Side-chain replacements in a nanobody against holo-[acyl-carrier-protein] synthase

The starting design was a 112-residue nanobody (VHH), modelled against a helix and the neighbouring strands of bacterial holo-[acyl-carrier-protein] synthase. All structures and binding outcomes here came from computation rather than experiment. Residues are numbered sequentially along each chain, not by an antibody scheme.

Target: MAVVALGMDLTRIDRLQATMDRRGQRFLDRIFTAGEQAYCERRAARRATHYAGRFAVKEAVMKVLGTGWRRGVRWVDIEVTREPGQAPQVSLHGRCAEIAAERGIARIHITITHDDPLAAAVAVGESA

Starting nanobody: EVQLVESGGGLVQAGGSLRLSCVASGITIKHDVLAWYRQPPGNERDWVATISERRARYADSVKGRFTVSRDNAKNTLYLQMNSLEPEDTATYYCWDVPKQIWGQGTLVTVSS

The predicted pose of the binder on its target:
């Protein structure tokens, strides 16, 4: 197994919060899965920070996949999950999963950090 | 316990056919993107086929000869391999992409 791709992204928390406030639930549903929204909403004091971290993950993973945000590729197909006491993980669905399979990206490792005004994510793609 | 188990490999003469099965346990594969990979005796794993809810896709080297399908009731992924060639000799693996689970592999040997 080998590292075959890297991706990183920075997301301005304040900018994402402004977009969420302006565009409302329709924006959230387009970008974030129900599970991701449930996670972030339970953490009201730092709600926008957690959303920004997940947004940064989706961008970082897209760079690992190498496709850009194109037809058939959906934000919700890159899902960040977190089991209690565990590091965050990502699962791929839909067109993103097809691309990962065709490109031999067997695992994607992620990490998330934030320090106002930024959330950051790194994604590492590992071969089969 | 969660696993994928391939079966159906073996020795077959060139021009022959085999059907591989990949049975999932501990998870459901119904909505997942699933894939077949193969590793020829030379080290690198190669993509063979992918199936999603929308479609199946194939590597150029197997198009028209191999068909991927799934049976959700049996929680099983299949690879029908027709017109086998010696170059198809490999260990074949199934893969559940969103769950990042691989099977242990089944060996297919195609003799001249």
């Amino acid at each position: 197994m080998a590292v075959v791709a890297l991706g990183m992204d920075l997301t301005r928390i304040d900018r994402l919060q402004a977009t969420m406030d302006r565009r409302g639930q329709r924006f959230l549903d387009r970008i974030f899965t129900a599970g991701e929204q449930a996670y972030c909403e339970r953490r009201a004091a730092r709600r926008a920070t957690h959303y920004a971290g997940r947004f940064a993950v989706k961008e970082a993973v897209m760079k690992v996949l190498g496709t850009g945000w194109r037809r058939g590729v959906r934000w919700v197909d890159i899902e960040v999950t977190r089991e209690p006491g565990q590091a965050p993980q990502v699962s791929l669905h839909g067109r993103c999963a097809e691309i990962a399979a065709e490109r031999g990206i067997a695992r994607i490792h992620i990490t998330i950090t934030h320090d106002d005004p930024l959330a950051a994510a790194v994604a590492v793609g590992e071969s089969a | 316990e969660v696993q994928l188990v391939e079966s159906g490999g073996g020795l077959v003469q060139a021009g022959g056919s085999l059907r591989l099965s990949c049975v999932a346990s501990g998870i459901t594969i119904k909505h997942d993107v699933l894939a077949w990979y193969r590793q020829p005796p030379g080290n690198e794993r190669d993509w063979v086929a992918t199936i999603s809810e929308r479609r199946a896709r194939y590597a150029d080297s197997v198009k028209g000869r191999f068909t991927v399908s799934r049976d959700n009731a049996k929680n099983t992924l299949y690879l029908q391999m027709n017109s086998l060639e010696p170059e198809d000799t490999a260990t074949y693996y199934c893969w559940d992409v969103p769950k990042q689970i691989w099977g242990q592999g089944t060996l297919v040997t195609v003799s001249s």

The binder's CDR2 faced the helix glutamates, with R54 and R55 forming salt bridges to target E98, and R57 to target E102. In CDR3, V97 lay against target A97, P98 against H93, Q100 against R107, and W95 against A101, I105 and A106. CDR1 residue V33 also met the helix, and framework residue Y37 hydrogen-bonded to the target backbone at A101 and G104. Each candidate was made from the current lead, initially this design, and compared with it.

R57T was predicted to reduce binding. In CDR2, the arginine had rested against target E102 and formed a salt bridge with it, whereas threonine offered only a hydrogen bond. The charge pair was probably worth more than relief from the nearby positive charge of target R95.

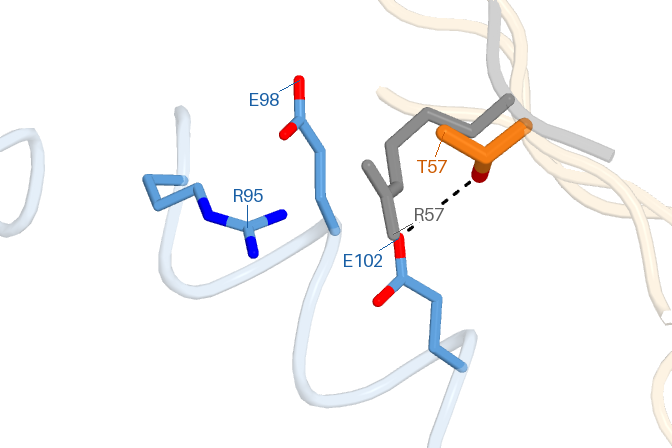
R57T with target R95, E98 and E102, showing the old side chain in gray, the new one in orange and target residues in blue. In every panel, a dashed line is a polar contact in that particular model; the text goes by what most predictions agree on, which may be fewer bonds.

The V97F/P98N variant engaged the target far less strongly than the current lead in the prediction. The original CDR3 pair had touched target A97 and H93, but the variant could not be placed reliably, so neither replacement could be blamed individually.

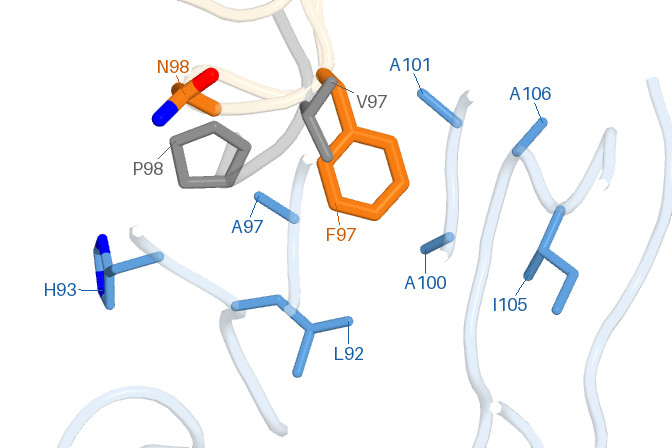
V97F/P98N with target L92, H93, A97 and A101.

W95R was a weaker predicted binder. The CDR3 tryptophan had covered target A101, I105 and A106. Arginine hydrogen-bonded to the backbone of the latter two but stayed in close nonpolar contact only with A106, and binder Y37 lost its bond to target G104. This nonpolar patch appeared to suit a broad ring better than a flexible, charged chain.

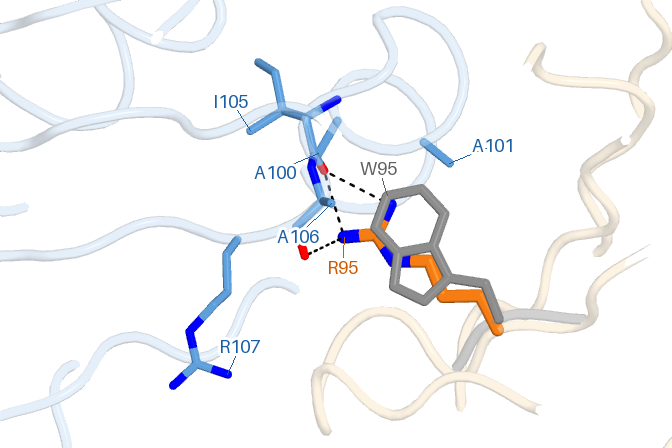
W95R with target A101, I105 and A106.

With V97I introduced, binding was expected to improve. Both side chains touched target A97, while binder V33 and S52 drew away from target E98. The contacts did not explain the gain, although the extra carbon may have filled the space beside the helix more snugly. V97I became the current lead.

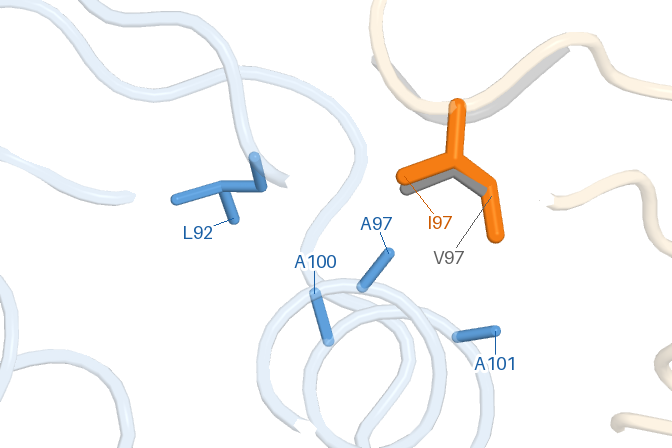
V97I with target L92, A97, A100 and A101.

The computed effect of T50N/S52R, both in CDR2, was to improve binding. Asparagine kept the threonine's contact with target E98 and added a hydrogen bond to E102. Serine had only grazed E98, whereas arginine lay along target G94 and E98, despite approaching the positively charged target R74. Binder Y37 and W102 also gained contact with target A128. The credit could not be divided, and both replacements were carried forward.

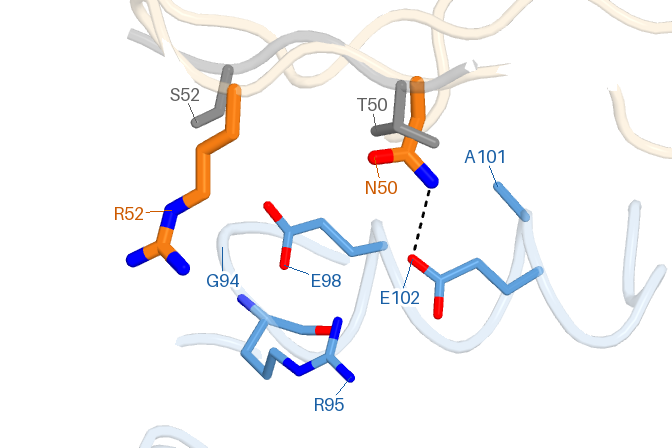
T50N/S52R with target G94, E98 and E102.

The I97Y variant was modelled as engaging the target less strongly than the current lead. Isoleucine had touched only target A97. Tyrosine also reached L92, A100, A101, I105 and A106, and hydrogen-bonded to the backbone of A101 and I105. However, binder Y37 lost its own bond to target A101, and N50 lost its hold on both glutamates. The large ring seems to have gained contacts at its neighbours' expense.

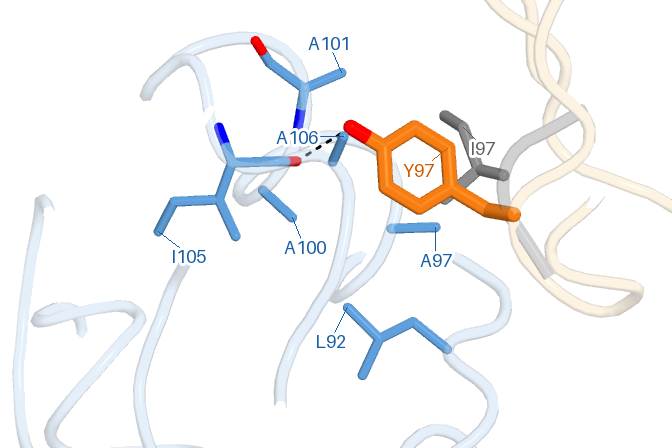
I97Y with target L92, A97, A101 and I105.

V33Y/P98L was a far weaker binder by prediction. The CDR1 valine had sat against target G94 and A97, while the proline touched H93 and made a backbone hydrogen bond to S91. No dependable binding arrangement emerged for the variant. Crowding by either larger side chain was possible but could not be established.

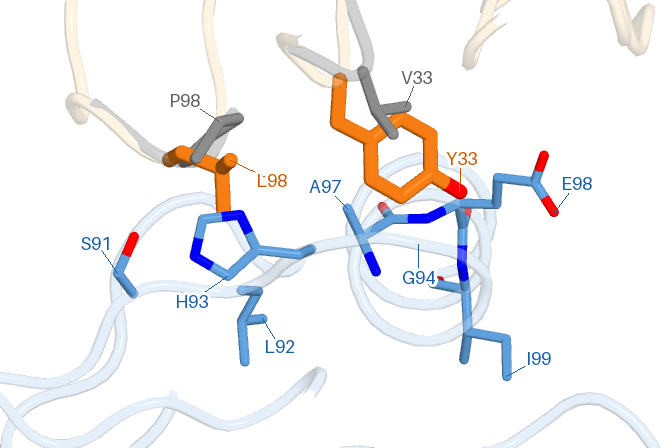
V33Y/P98L laid onto the earlier design's pose, with target S91, H93, G94 and A97.

Introducing Q100Y was expected to strengthen binding. The CDR3 glutamine had hydrogen-bonded to the backbone of target V90. Tyrosine kept that bond, lay against target A106 and R107, and added a hydrogen bond from its own backbone to R107. A flat ring with a polar tip plausibly suited these strands by covering surface while still reaching the backbone. Q100Y joined the current lead.

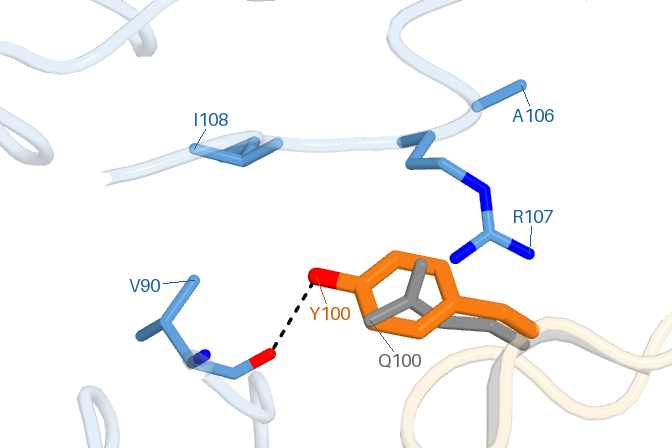
Q100Y with target V90, A106 and R107.

R52V was computed to reduce binding sharply. Valine still touched target E98 but no longer reached G94, and it removed a positive charge from beside the acidic helix face. The arginine's length, and perhaps its charge, appeared to matter, although it made no salt bridge in the current lead.

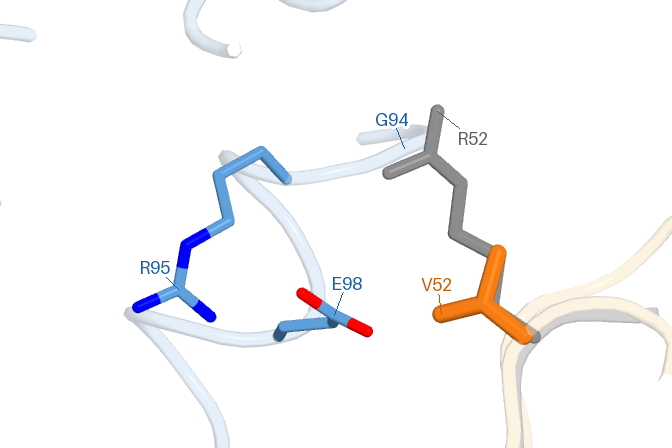
R52V with target G94, R95 and E98.

I97Y, now on the lead carrying Y100, engaged the target far less strongly in the model. Tyrosine again spread beyond target A97 to the surrounding nonpolar residues and bonded to the backbone of A101 and I105. This time binder Y37 lost its hydrogen bonds to both A101 and G104. A new salt bridge from binder R52 to target E98 did not compensate, and competition with Y37 was again a likely cause.

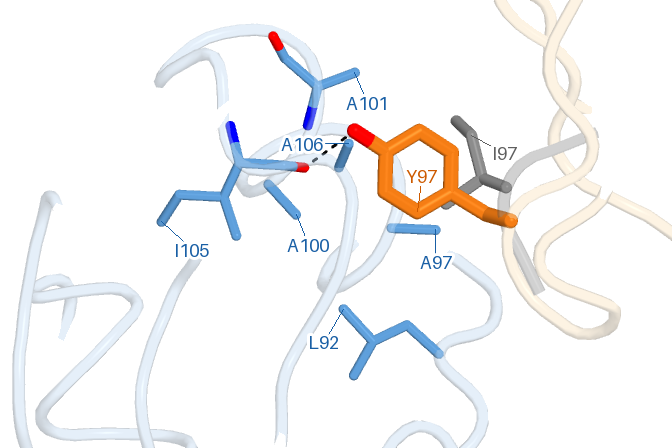
I97Y on the Y100-bearing lead, with target A97, A101, I105 and A106.

As a variant of the current lead, V33Y/I97M was a much weaker predicted binder. Both original residues had rested on target A97, with the valine also touching G94. The variant's position on the target was uncertain. Tyrosine at binder position 33 had now featured in two such results, though never alone.

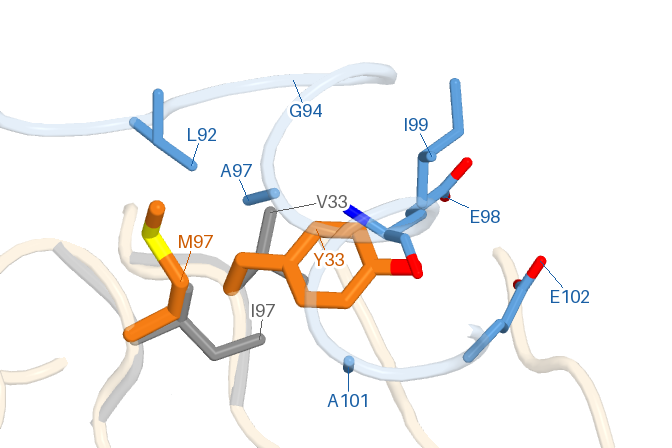
V33Y/I97M laid onto the earlier design's pose, with target G94, A97 and E98.

With P98Q in the binder, binding was expected to weaken greatly. Glutamine hydrogen-bonded to the backbone of target L92 but gave up the proline's contact with H93 and its backbone bond to S91. Contacts gained elsewhere, including binder I97 against target A101, did not offset this. The rigid proline may have held CDR3 in a shape that matched the strand.

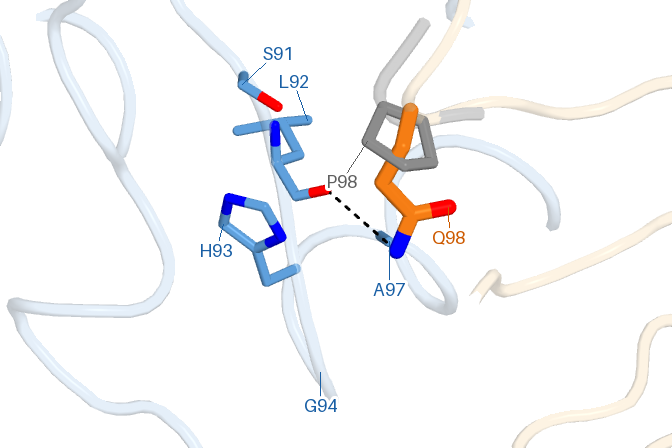
P98Q with target S91, L92 and H93.

The predicted effect of Y100R was a large loss of binding. Arginine kept the bond to target V90 and added hydrogen bonds to Q89 and S91, but abandoned A106 and R107. Binder Y37 also lost its bond to target G104. New polar contacts apparently could not replace the ring's coverage, and the positive charge of target R107 may have disfavored a second arginine.

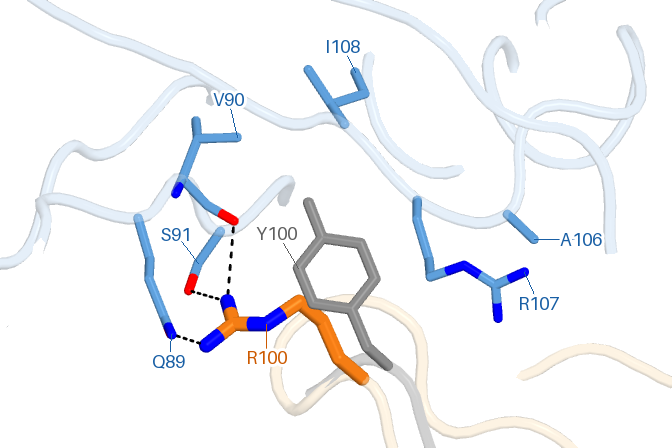
Y100R with target Q89, V90, S91, A106 and R107.

The N50I variant was computed to engage the target far less strongly than the current lead. Isoleucine touched target E98, A101 and E102 but could not reproduce the asparagine's hydrogen bond to E102. Binder Y37 lost its bond to target G104, and W47 left target A101. A nonpolar side chain was probably a poor neighbour for the two carboxylates.

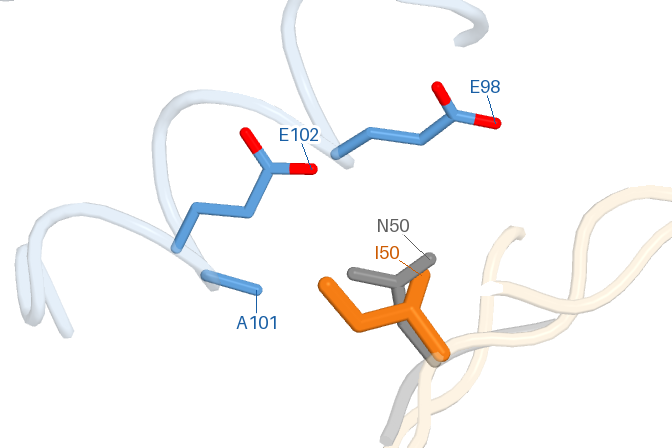
N50I with target E98, A101 and E102.

R52K/R57K was a far weaker binder in the prediction, despite preserving both charges. Binder K52 touched target G94 and E98 as arginine had, while K57 left E102 and formed a salt bridge with E98 instead. Losing the E102 pairing echoed R57T, but either lysine could have contributed.

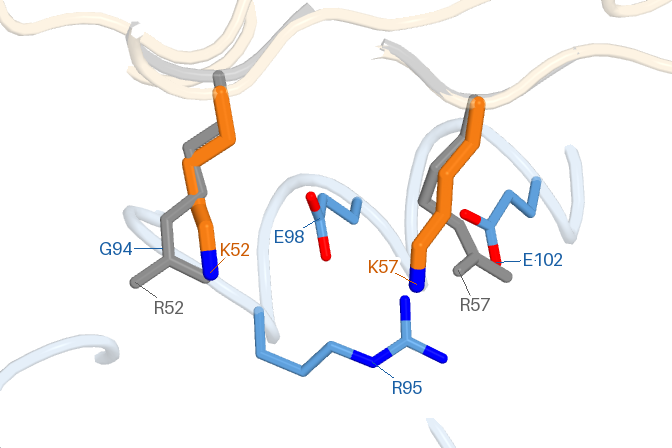
R52K/R57K with target G94, R95, E98 and E102.

Introducing R57Y/Y100W was expected to weaken binding greatly. Tyrosine at binder position 57 made only glancing contact with the target glutamates, and the E102 salt bridge disappeared. Tryptophan kept the bond to target V90 and extended the ring contacts to L92 and I108, but lacked the backbone bond to R107. The lost salt bridge was a plausible cause, and the tryptophan's own effect remained unresolved.

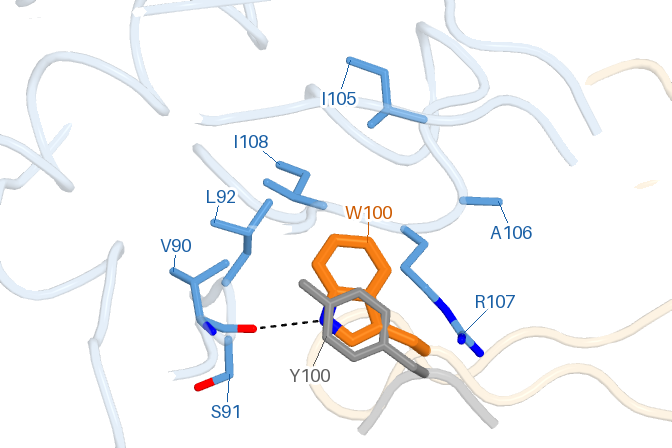
Y100W with target V90, L92, A106, R107 and I108.

P98F was predicted to reduce binding severely. The variant had no trustworthy placement, so it was unclear what became of the proline's contacts with target S91 and H93. As with glutamine, the result was consistent with a need for proline's compact, constrained shape.

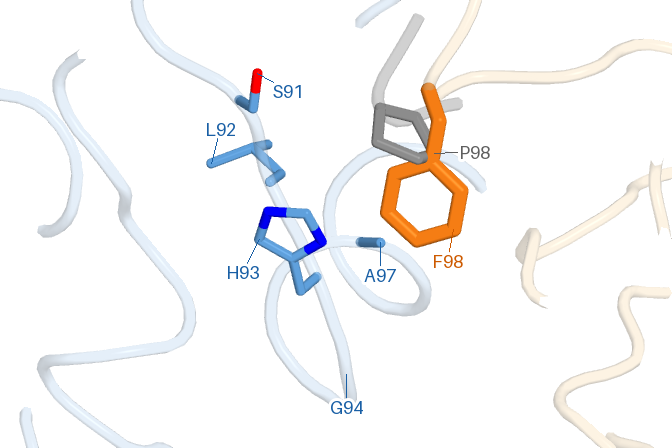
P98F with target S91, L92 and H93.

The best design overall was T50N/S52R/V97I/Q100Y. It was predicted to bind far better than the starting design, and its interface was modelled with confidence.

Final nanobody: EVQLVESGGGLVQAGGSLRLSCVASGITIKHDVLAWYRQPPGNERDWVANIRERRARYADSVKGRFTVSRDNAKNTLYLQMNSLEPEDTATYYCWDIPKYIWGQGTLVTVSS

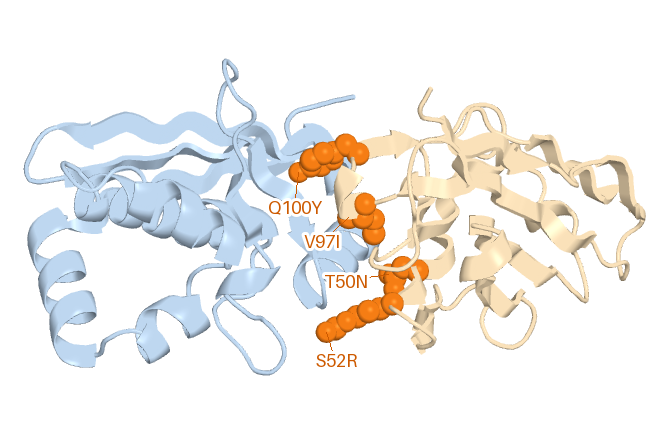
The final complex, with the target in pale blue, the binder in pale orange and side chains that differ from the start as orange spheres.

Along the target helix, the predictions favored polar and positive binder side chains: N50 hydrogen-bonding to target E102, R57 forming a salt bridge with it, and a long R52 lying across G94 and E98. The nonpolar surface around target A97, A101 and A106 suited a medium-sized branched residue at binder position 97 and tryptophan at 95, with room left for Y37 to bond to the target backbone. At the strands, the predictions favored binder P98 against target S91 and H93, and Y100 spanning target V90, A106 and R107.

They disfavored replacing binder P98 or R57, shortening R52 to valine, or placing isoleucine at 50, tyrosine at 97, or arginine at 95 or 100. Tyrosine at 33 was suspect but never isolated. Added contacts were no guarantee of stronger predicted binding, particularly when they came with the loss of the Y37 backbone bonds or the pairing with target E102.